A nanobody against a DUF7660 domain protein

A surface that mixes charged and hydrophobic side chains poses a double problem: a binder must cover the nonpolar groups without stripping water from charges that it cannot pair. The target here, a DUF7660 domain-containing protein from Bacteroidota, presented such a surface across its helices and adjoining loops.

Target sequence, possibly one domain of the protein: MNESYIDMNLDKLLEAVHSKETFSQFVKALKEDKMDEDAKEKNKPSSPYASGANGWENGEISAFLNAVERYGKDSNSISEEPSWKNFALLLYAGKFYE

Starting nanobody (VHH), numbered sequentially along the chain: EVQLVESGGGLVQPGGSLRLSCAASGFLANVHIMGWFRQAPGQEREFVALIRLISKRTDYSDSARGRFTISRDNAKNTVYLQMNSLKPEDTGVYFCAAFETYVLDPGTEPDYWGQGTQVTVSS

Predicted structure:
């Protein structure tokens, strides 16, 4: 069992985002985290009222995009200047934000 | 330019409860972690609890785990510390803190501090 690949430190990768390359690395890790959760959920489904095995609150594309939109509008968490970091923060919020 | 204002401290009997609030204002776009530290007289500030603002993951000191709960009100940029089963050794000034990093290595200092609120646990 290779827990280091499955348990990618999304926080560390998010912290490191500052360029196209580091943004792409974060997006790859976020994708793999969702794919890993999907595999776990297929074998041992979580309650429909709880997050999935890796903590995803927003499993459908529309729910994910709604979370990204709400996070960008509902808080001061994102500065107005576009940056690779801000794009990564928005995507990370898509996983968790309600 | 980030301001943190604590409230909710006071005098309480052993076994009692208090709920601390920390209202954050100013430029919050780079604030990723908020938490609570405390300082007893003659002691250094010690970690109590933290919450990561996007993922909502929390962490607690050994002394706080099981008795204290950190939470966040997304709509108000406010972080709370619910303190239950208070003991005299919980007495001290409680400080809200904020970090502009998402990764906390040992020795990482908060980027912002509040002014503190006094909690006194005494009969």
């Amino acid at each position: 069992m290779n827990e280091s690949y499955i348990d990618m430190n999304l926080d560390k990768l998010l912290e490191a985002v500052h360029s196209k390359e580091t943004f792409s690395q974060f997006v790859k890790a976020l994708k793999e985290d969702k794919m890993d959760e999907d595999a776990k959920e297929k074998n041992k489904p979580s309650s429909p009222y709880a997050s999935g095995a890796n903590g995803w609150e927003n499993g459908e594309i529309s729910a994910f995009l709604n979370a990204v939109e709400r996070y960008g509008k509902d808080s001061n968490s994102i500065s107005e200047e576009p940056s690779w970091k801000n794009f990564a923060l928005l995507l990370y919020a898509g996983k968790f934000y309600e | 330019e980030v301001q943190l204002v604590e409230s909710g401290g006071g005098l309480v009997q052993p076994g009692g409860s208090l709920r601390l609030s920390c209202a954050a204002s100013g430029f919050l776009a780079n604030v990723h972690i908020m938490g609570w530290f405390r300082q007893a007289p003659g002691q250094e500030r010690e970690f109590v609890a933290l919450i990561r603002l996007i993922s909502k993951r929390t962490d607690y000191s050994d002394s706080a785990r099981g008795r204290f709960t950190i939470s966040r009100d997304n709509a108000k940029n406010t972080v709370y510390l619910q303190m239950n089963s208070l003991k005299p050794e919980d007495t001290g000034v409680y400080f809200c803190a904020a970090f502009e990093t998402y990764v906390l290595d040992p020795g990482t200092e908060p980027d912002y501090w509040g002014q503190g609120t006094q909690v006194t646990v005494s009969s």

All structures and effects on binding were computed rather than measured, and they may be mistaken.

In the starting model, the binder's CDR1 loop lay against the target loop around Asn76. CDR2 reached the target's Tyr71, Tyr92 and Phe96 and formed salt bridges with Asp11, while CDR3 ran along the target helix from Asp11 to Glu15. Each mutant was made from, and compared with, the best design so far, called the reference. Edited residues always belong to the binder, and their contact partners to the target.

Lys56Met replaced a CDR2 lysine that only grazed the target's Phe96 and Glu98. The mutant was a poorer predicted binder and could not be placed reliably on the target. Losing a positive charge near Glu98 may have mattered, although so faint a contact explained little.

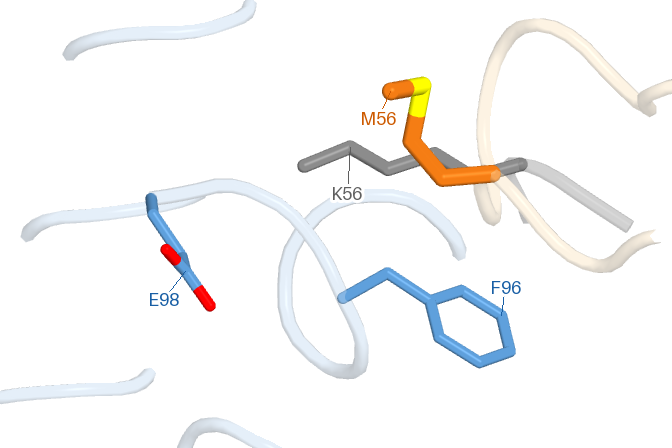
Lys56Met beside target Phe96 and Glu98, with the old side chain in gray, the new one in orange and target residues in blue. Each close-up shows one of several predicted models, with close polar atoms joined by dashes; only those that persist from model to model count as bonds in the text.

Ala29His + Ser55Ile + Arg57Val altered two loops. In CDR1, Ala29 had shared a backbone hydrogen bond with target Asn76 and touched Ser77 and Ser79. In CDR2, Ser55 had rested on Phe96, and Arg57 had paired with Asp11. Predicted affinity was lower, and the binding geometry became uncertain. Added bulk or the missing salt bridge could have been responsible.

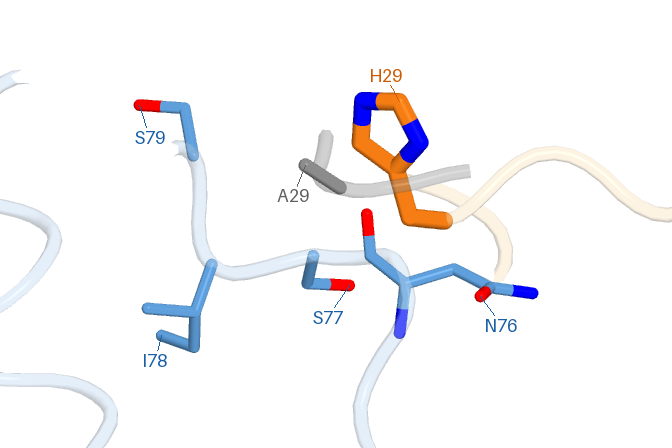
Ala29His beside target Asn76, Ser77, Ile78 and Ser79.

Lys56Arg exchanged the lysine near target Phe96 and Glu98 for another cation. It came out level in the prediction and was not kept. The arginine found no lasting partner, suggesting a peripheral position. Elsewhere, binder Leu28 met Asn76, while Ala29 lost its hydrogen bond and its contact with Ser77.

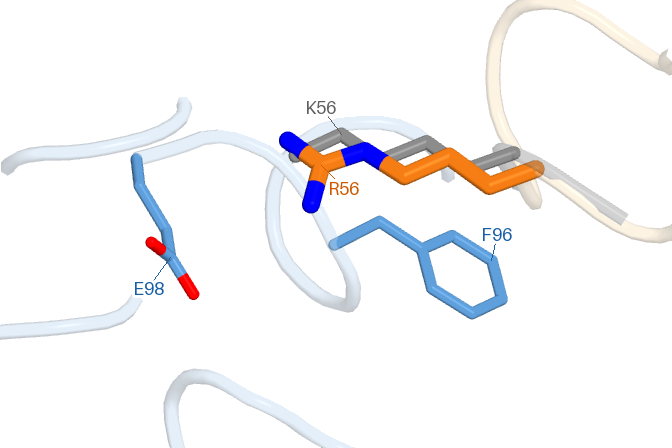
Lys56Arg beside target Phe96 and Glu98.

Tyr102Leu replaced a CDR3 tyrosine that lay against target Asp11 and Leu14 and hydrogen-bonded to Glu15 through its backbone. The mutant was a far better predicted binder and became the reference. Leucine preserved the backbone bond and settled against Leu14 and Glu15; in CDR1, Leu28 gained contact with Asn76 and Ala29 left Ser77. A compact aliphatic group probably fitted this helix surface better than a long phenolic one.

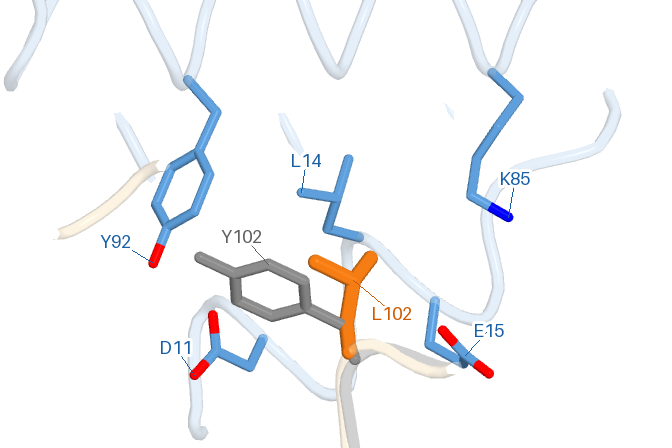
Tyr102Leu among target Asp11, Leu14, Glu15, Lys85 and Tyr92.

Phe27His + Ser55Arg + Val103Ile changed a residue in each CDR. Phe27 had brushed target Ser79, Ser55 had touched Phe96, and Val103 had sat among Asp11, Lys12 and Glu15. The combination was predicted to be very damaging, and no dependable model of the complex emerged. Crowding at binder position 55 or 103 was plausible, but no edit could be singled out.

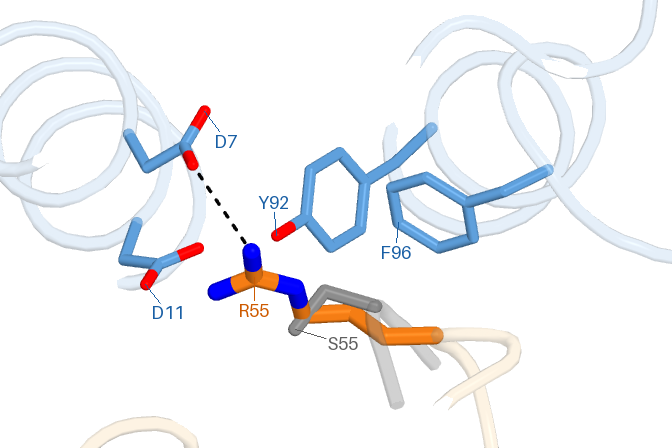
Ser55Arg near target Asp7, Asp11, Tyr92 and Phe96.

Leu28Met + Ala29Val + Leu102Gly altered Leu28 beside target Asn76, Ala29, which now rested on Ile78, and Leu102 against Leu14 and Glu15. The mutant came out far behind in the prediction, with no well-defined binding mode. Glycine removed a packing side chain and probably loosened CDR3, though the CDR1 edits may also have contributed.

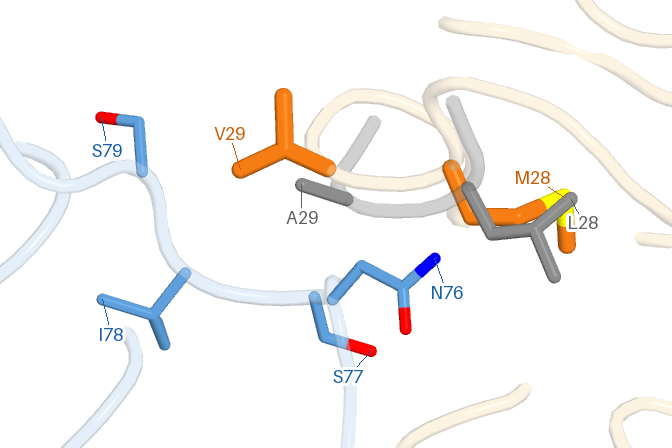
Leu28Met + Ala29Val beside target Asn76, Ser77, Ile78 and Ser79.

Leu102Asn put a polar amide of similar size in place of the leucine touching target Leu14 and Glu15. Predicted affinity was much lower. Asparagine still reached Leu14, kept the backbone bond and even added a hydrogen bond to Glu15, while binder Val103 lost contact with Asp11. The new bond apparently could not repay the cost of dehydrating an amide and giving up hydrophobic surface.

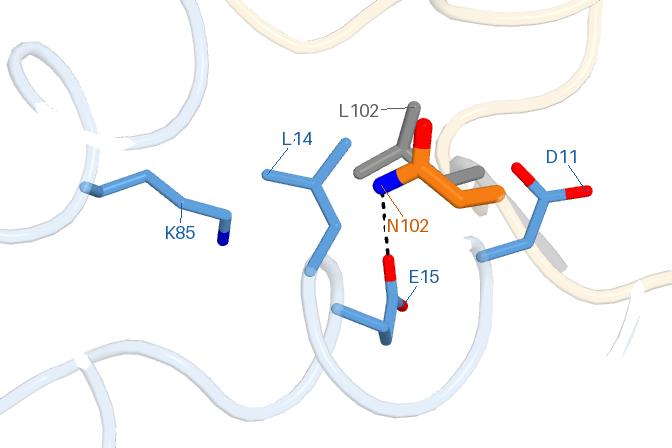
Leu102Asn among target Asp11, Leu14, Glu15 and Lys85.

Ala29His + His32Trp + Leu102Asn combined that same edit with larger CDR1 residues, where Ala29 had touched target Ile78 and His32 had touched Leu89. This was a much poorer predicted binder, and its position on the target was unresolved. Because Leu102Asn alone carried a large penalty, little could be inferred about the other two edits.

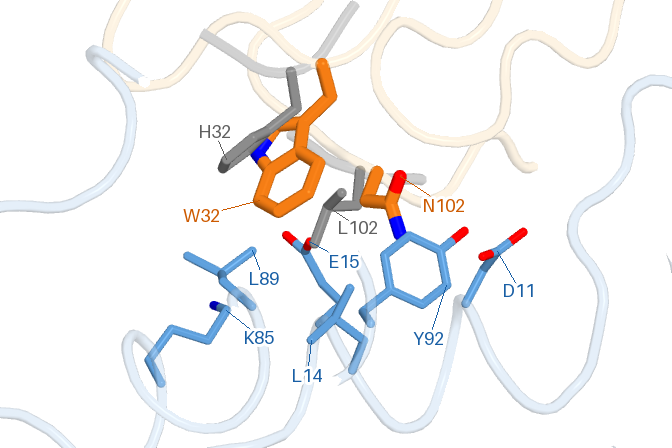
Leu102Asn + His32Trp near target Leu14, Glu15, Leu89 and Tyr92.

Ala29Asn enlarged the CDR1 alanine lying against target Ile78. The mutant came out behind in the prediction. Asn29 made a backbone hydrogen bond with Asn76 and touched Ser79, but binder Ile54 lost its contact with Tyr71. The larger, polar residue may have nudged the binder away from useful nonpolar packing.

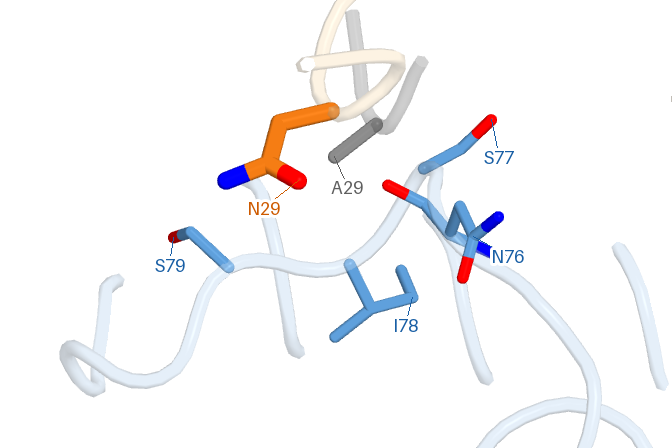
Ala29Asn beside target Asn76, Ser77, Ile78 and Ser79.

Lys56Arg + Leu104Tyr + Thr108Ile spanned CDR2 and CDR3. In the current reference, Lys56 bonded to the backbone of target Phe96 and formed a salt bridge with Glu98, whereas Leu104 and Thr108 had no persistent partners. Predicted affinity was higher, and all three edits were carried forward. None of the new residues held a steady contact with the target, so the contacts left the gain unexplained.

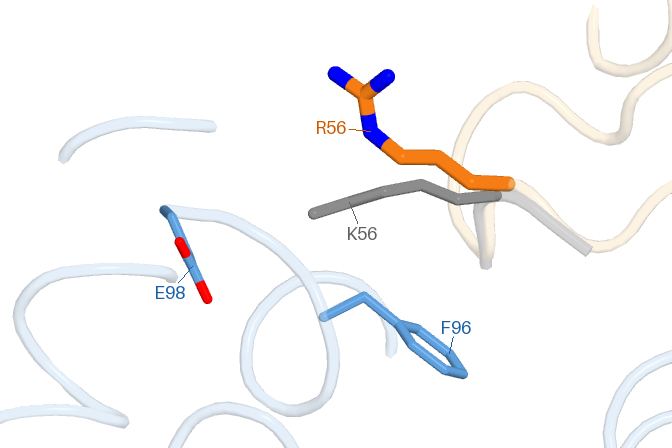
Lys56Arg near target Phe96 and Glu98.

Arg56Lys restored lysine in place of the unengaged arginine. The edit was predicted to be tolerated, with no clear change, and the reference kept Arg56. Lysine merely skimmed target Phe96 and Glu98. The preceding gain therefore probably came from Leu104Tyr, Thr108Ile or both, perhaps through the shape of CDR3.

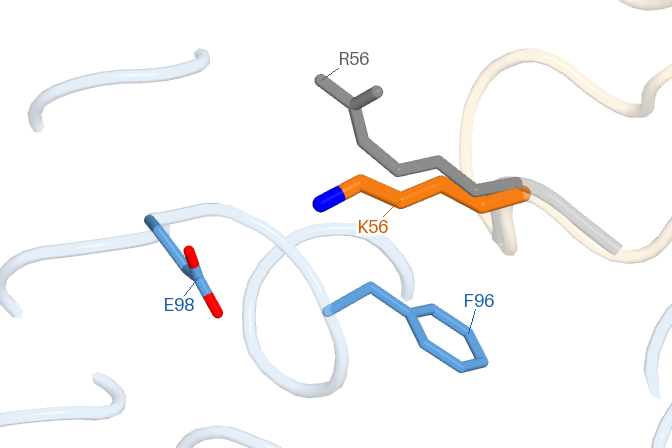
Arg56Lys near target Phe96 and Glu98.

Leu28Ile + Arg57Ser + Val103Glu involved all three loops. Leu28 had touched target Asn76, Arg57 had lain against Ser4 and paired with Asp7 and Asp11, and Val103 had contacted Asp11, Lys12 and Glu15. Predicted affinity was far lower. Ile28 still reached Asn76, but Ser57 had no stable partner, Glu103 touched Lys12 with its charge close to Asp11, and binder Thr101 lost its bond to Glu15. Removing a cation and adding an anion probably both suited this acidic patch badly.

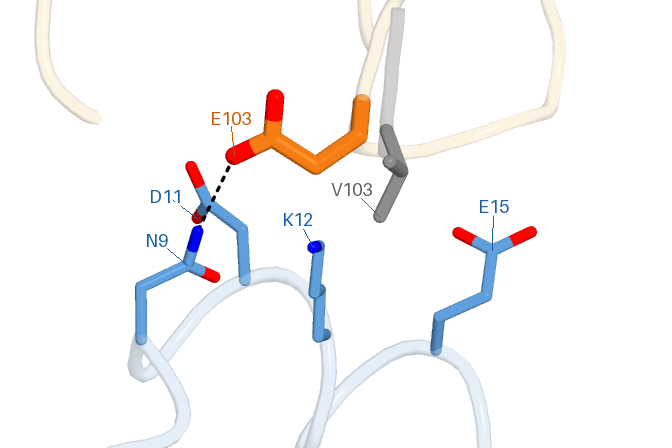
Val103Glu among target Asn9, Asp11, Lys12 and Glu15.

Thr101His replaced the CDR3 threonine that hydrogen-bonded to target Glu15. Predicted affinity was about the same, and the reference stood. Histidine also bonded to Glu15, apparently an even exchange, while binder Arg57 drew away from Ser4.

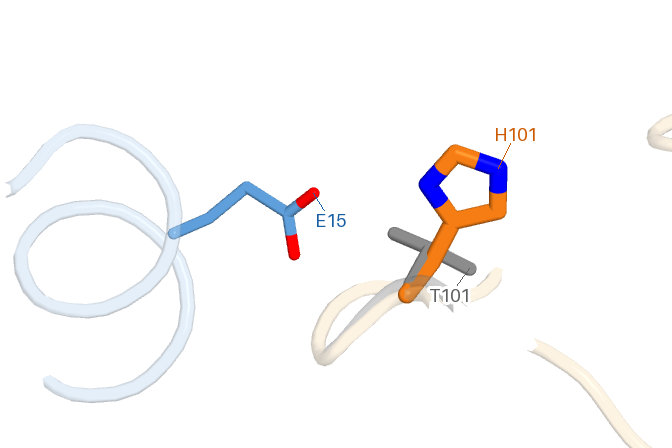
Thr101His beside target Glu15.

Ala29Ile + Ile54Trp + Leu102Tyr enlarged three side chains. Ala29 had touched target Ile78, Ile54 in CDR2 had nestled among Tyr71, Tyr92 and Ala93, and Leu102 had met Leu14, Glu15 and Leu89. The mutant came out far behind in the prediction. The binder shifted: Ile29 moved toward Tyr71 and Tyr97, Trp54 additionally reached Leu89 and Phe96, and Tyr102 hydrogen-bonded to Asp11. Meanwhile the backbone bond to Glu15 disappeared, and binder Leu28, His32 and Arg52 lost their partners. The combined bulk seemed to buy new contacts at the expense of the overall fit.

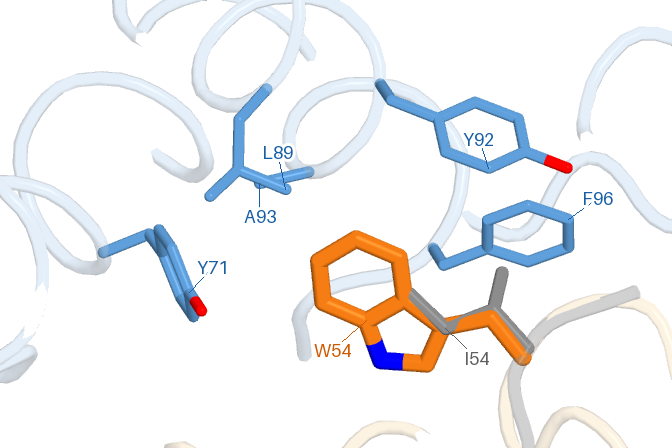
Ile54Trp among target Tyr71, Leu89, Tyr92, Ala93 and Phe96, with the old binder laid onto the new pose.

Thr101Lys placed a cation where threonine had bonded to target Glu15. The mutant was a comparable predicted binder and was not adopted. Lysine scarcely reached Glu15, and binder Arg57 again left Ser4. The hydrogen bond at position 101 thus appeared dispensable, and a nearby opposite charge did not guarantee a salt bridge.

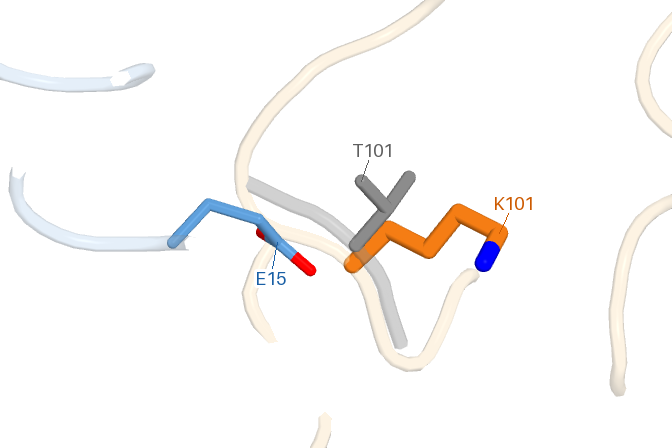
Thr101Lys beside target Glu15.

Leu102Ile moved the branch point of the side chain lying on target Leu14, Glu15 and Leu89. It came out even in the prediction, so leucine stayed. Isoleucine touched Asp11, Leu14 and Glu15 and retained the backbone bond. Binder Val103 gained a backbone bond to Glu15 as Thr101 lost its own bond there, and Arg57 left Ser4. Aliphatic character and size seemed to matter more than exact branching.

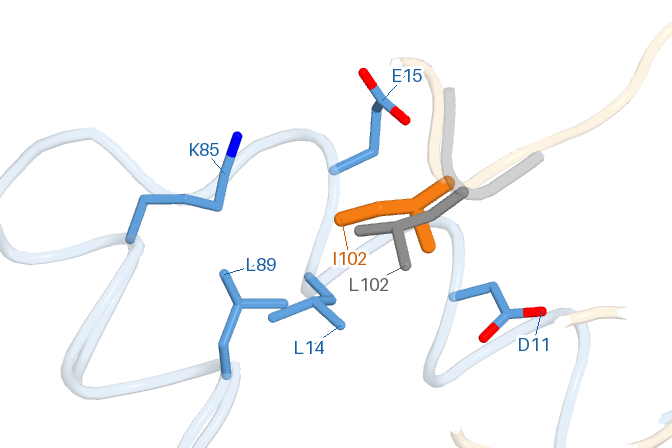
Leu102Ile among target Asp11, Leu14, Glu15, Lys85 and Leu89.

Arg52Lys changed the CDR2 arginine that formed a salt bridge with target Asp11. The edit was predicted to be advantageous and was kept. Lysine preserved the bridge and added a hydrogen bond to the backbone of Ser4. Binder Arg57 gave up Ser4 and Asp11, instead touching Glu3 and Ile6 and bonding to the backbone of target Asn54. The smaller cation may have let CDR2 fit more closely against the target's N-terminal segment.

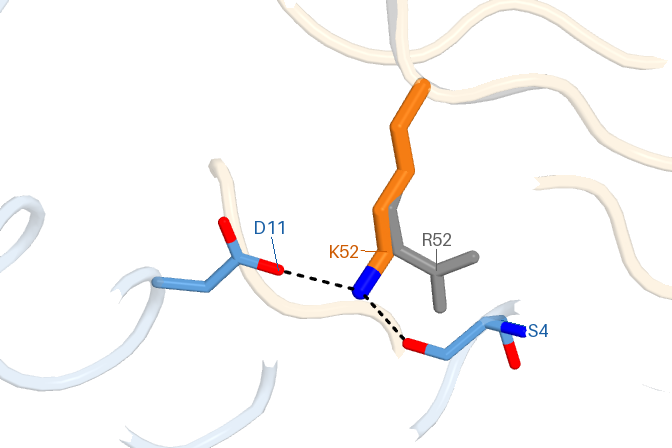
Arg52Lys beside target Ser4 and Asp11.

The best design overall carried Arg52Lys + Lys56Arg + Tyr102Leu + Leu104Tyr + Thr108Ile. It was a far better predicted binder than the start, with a confidently modelled interface.

Final sequence: EVQLVESGGGLVQPGGSLRLSCAASGFLANVHIMGWFRQAPGQEREFVALIKLISRRTDYSDSARGRFTISRDNAKNTVYLQMNSLKPEDTGVYFCAAFETLVYDPGIEPDYWGQGTQVTVSS

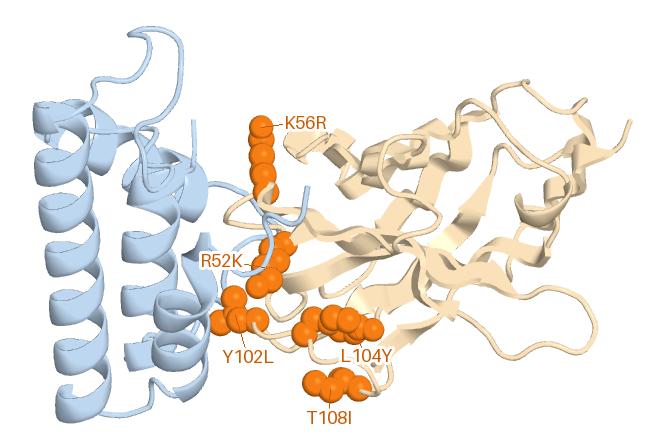
The final complex, with the target in pale blue, the binder in pale orange and side chains that differ from the start as orange spheres.

The predictions most clearly favored a medium-sized aliphatic residue, leucine or isoleucine, at binder position 102, resting on target Leu14 with its backbone bonded to Glu15. Against the target's Asp11 they preferred lysine to arginine at position 52. The best model also paired binder Arg57 with Asp7, set Thr58 and Asp59 along the target's N-terminus, and packed Ile54 among Tyr71, Tyr92 and Ala93. Binder His32, Ser55 and Val103 added further packing, although they, like Ile54 and Arg57, were never varied alone. Alanine fared best at position 29, position 56 accepted lysine or arginine, and position 101 tolerated threonine, histidine or lysine. The predictions disfavored tyrosine or asparagine at 102, asparagine at 29 and methionine at 56. Less certainly, they argued against adding bulk at several packed positions together, or making the binder more negative opposite the target's aspartates.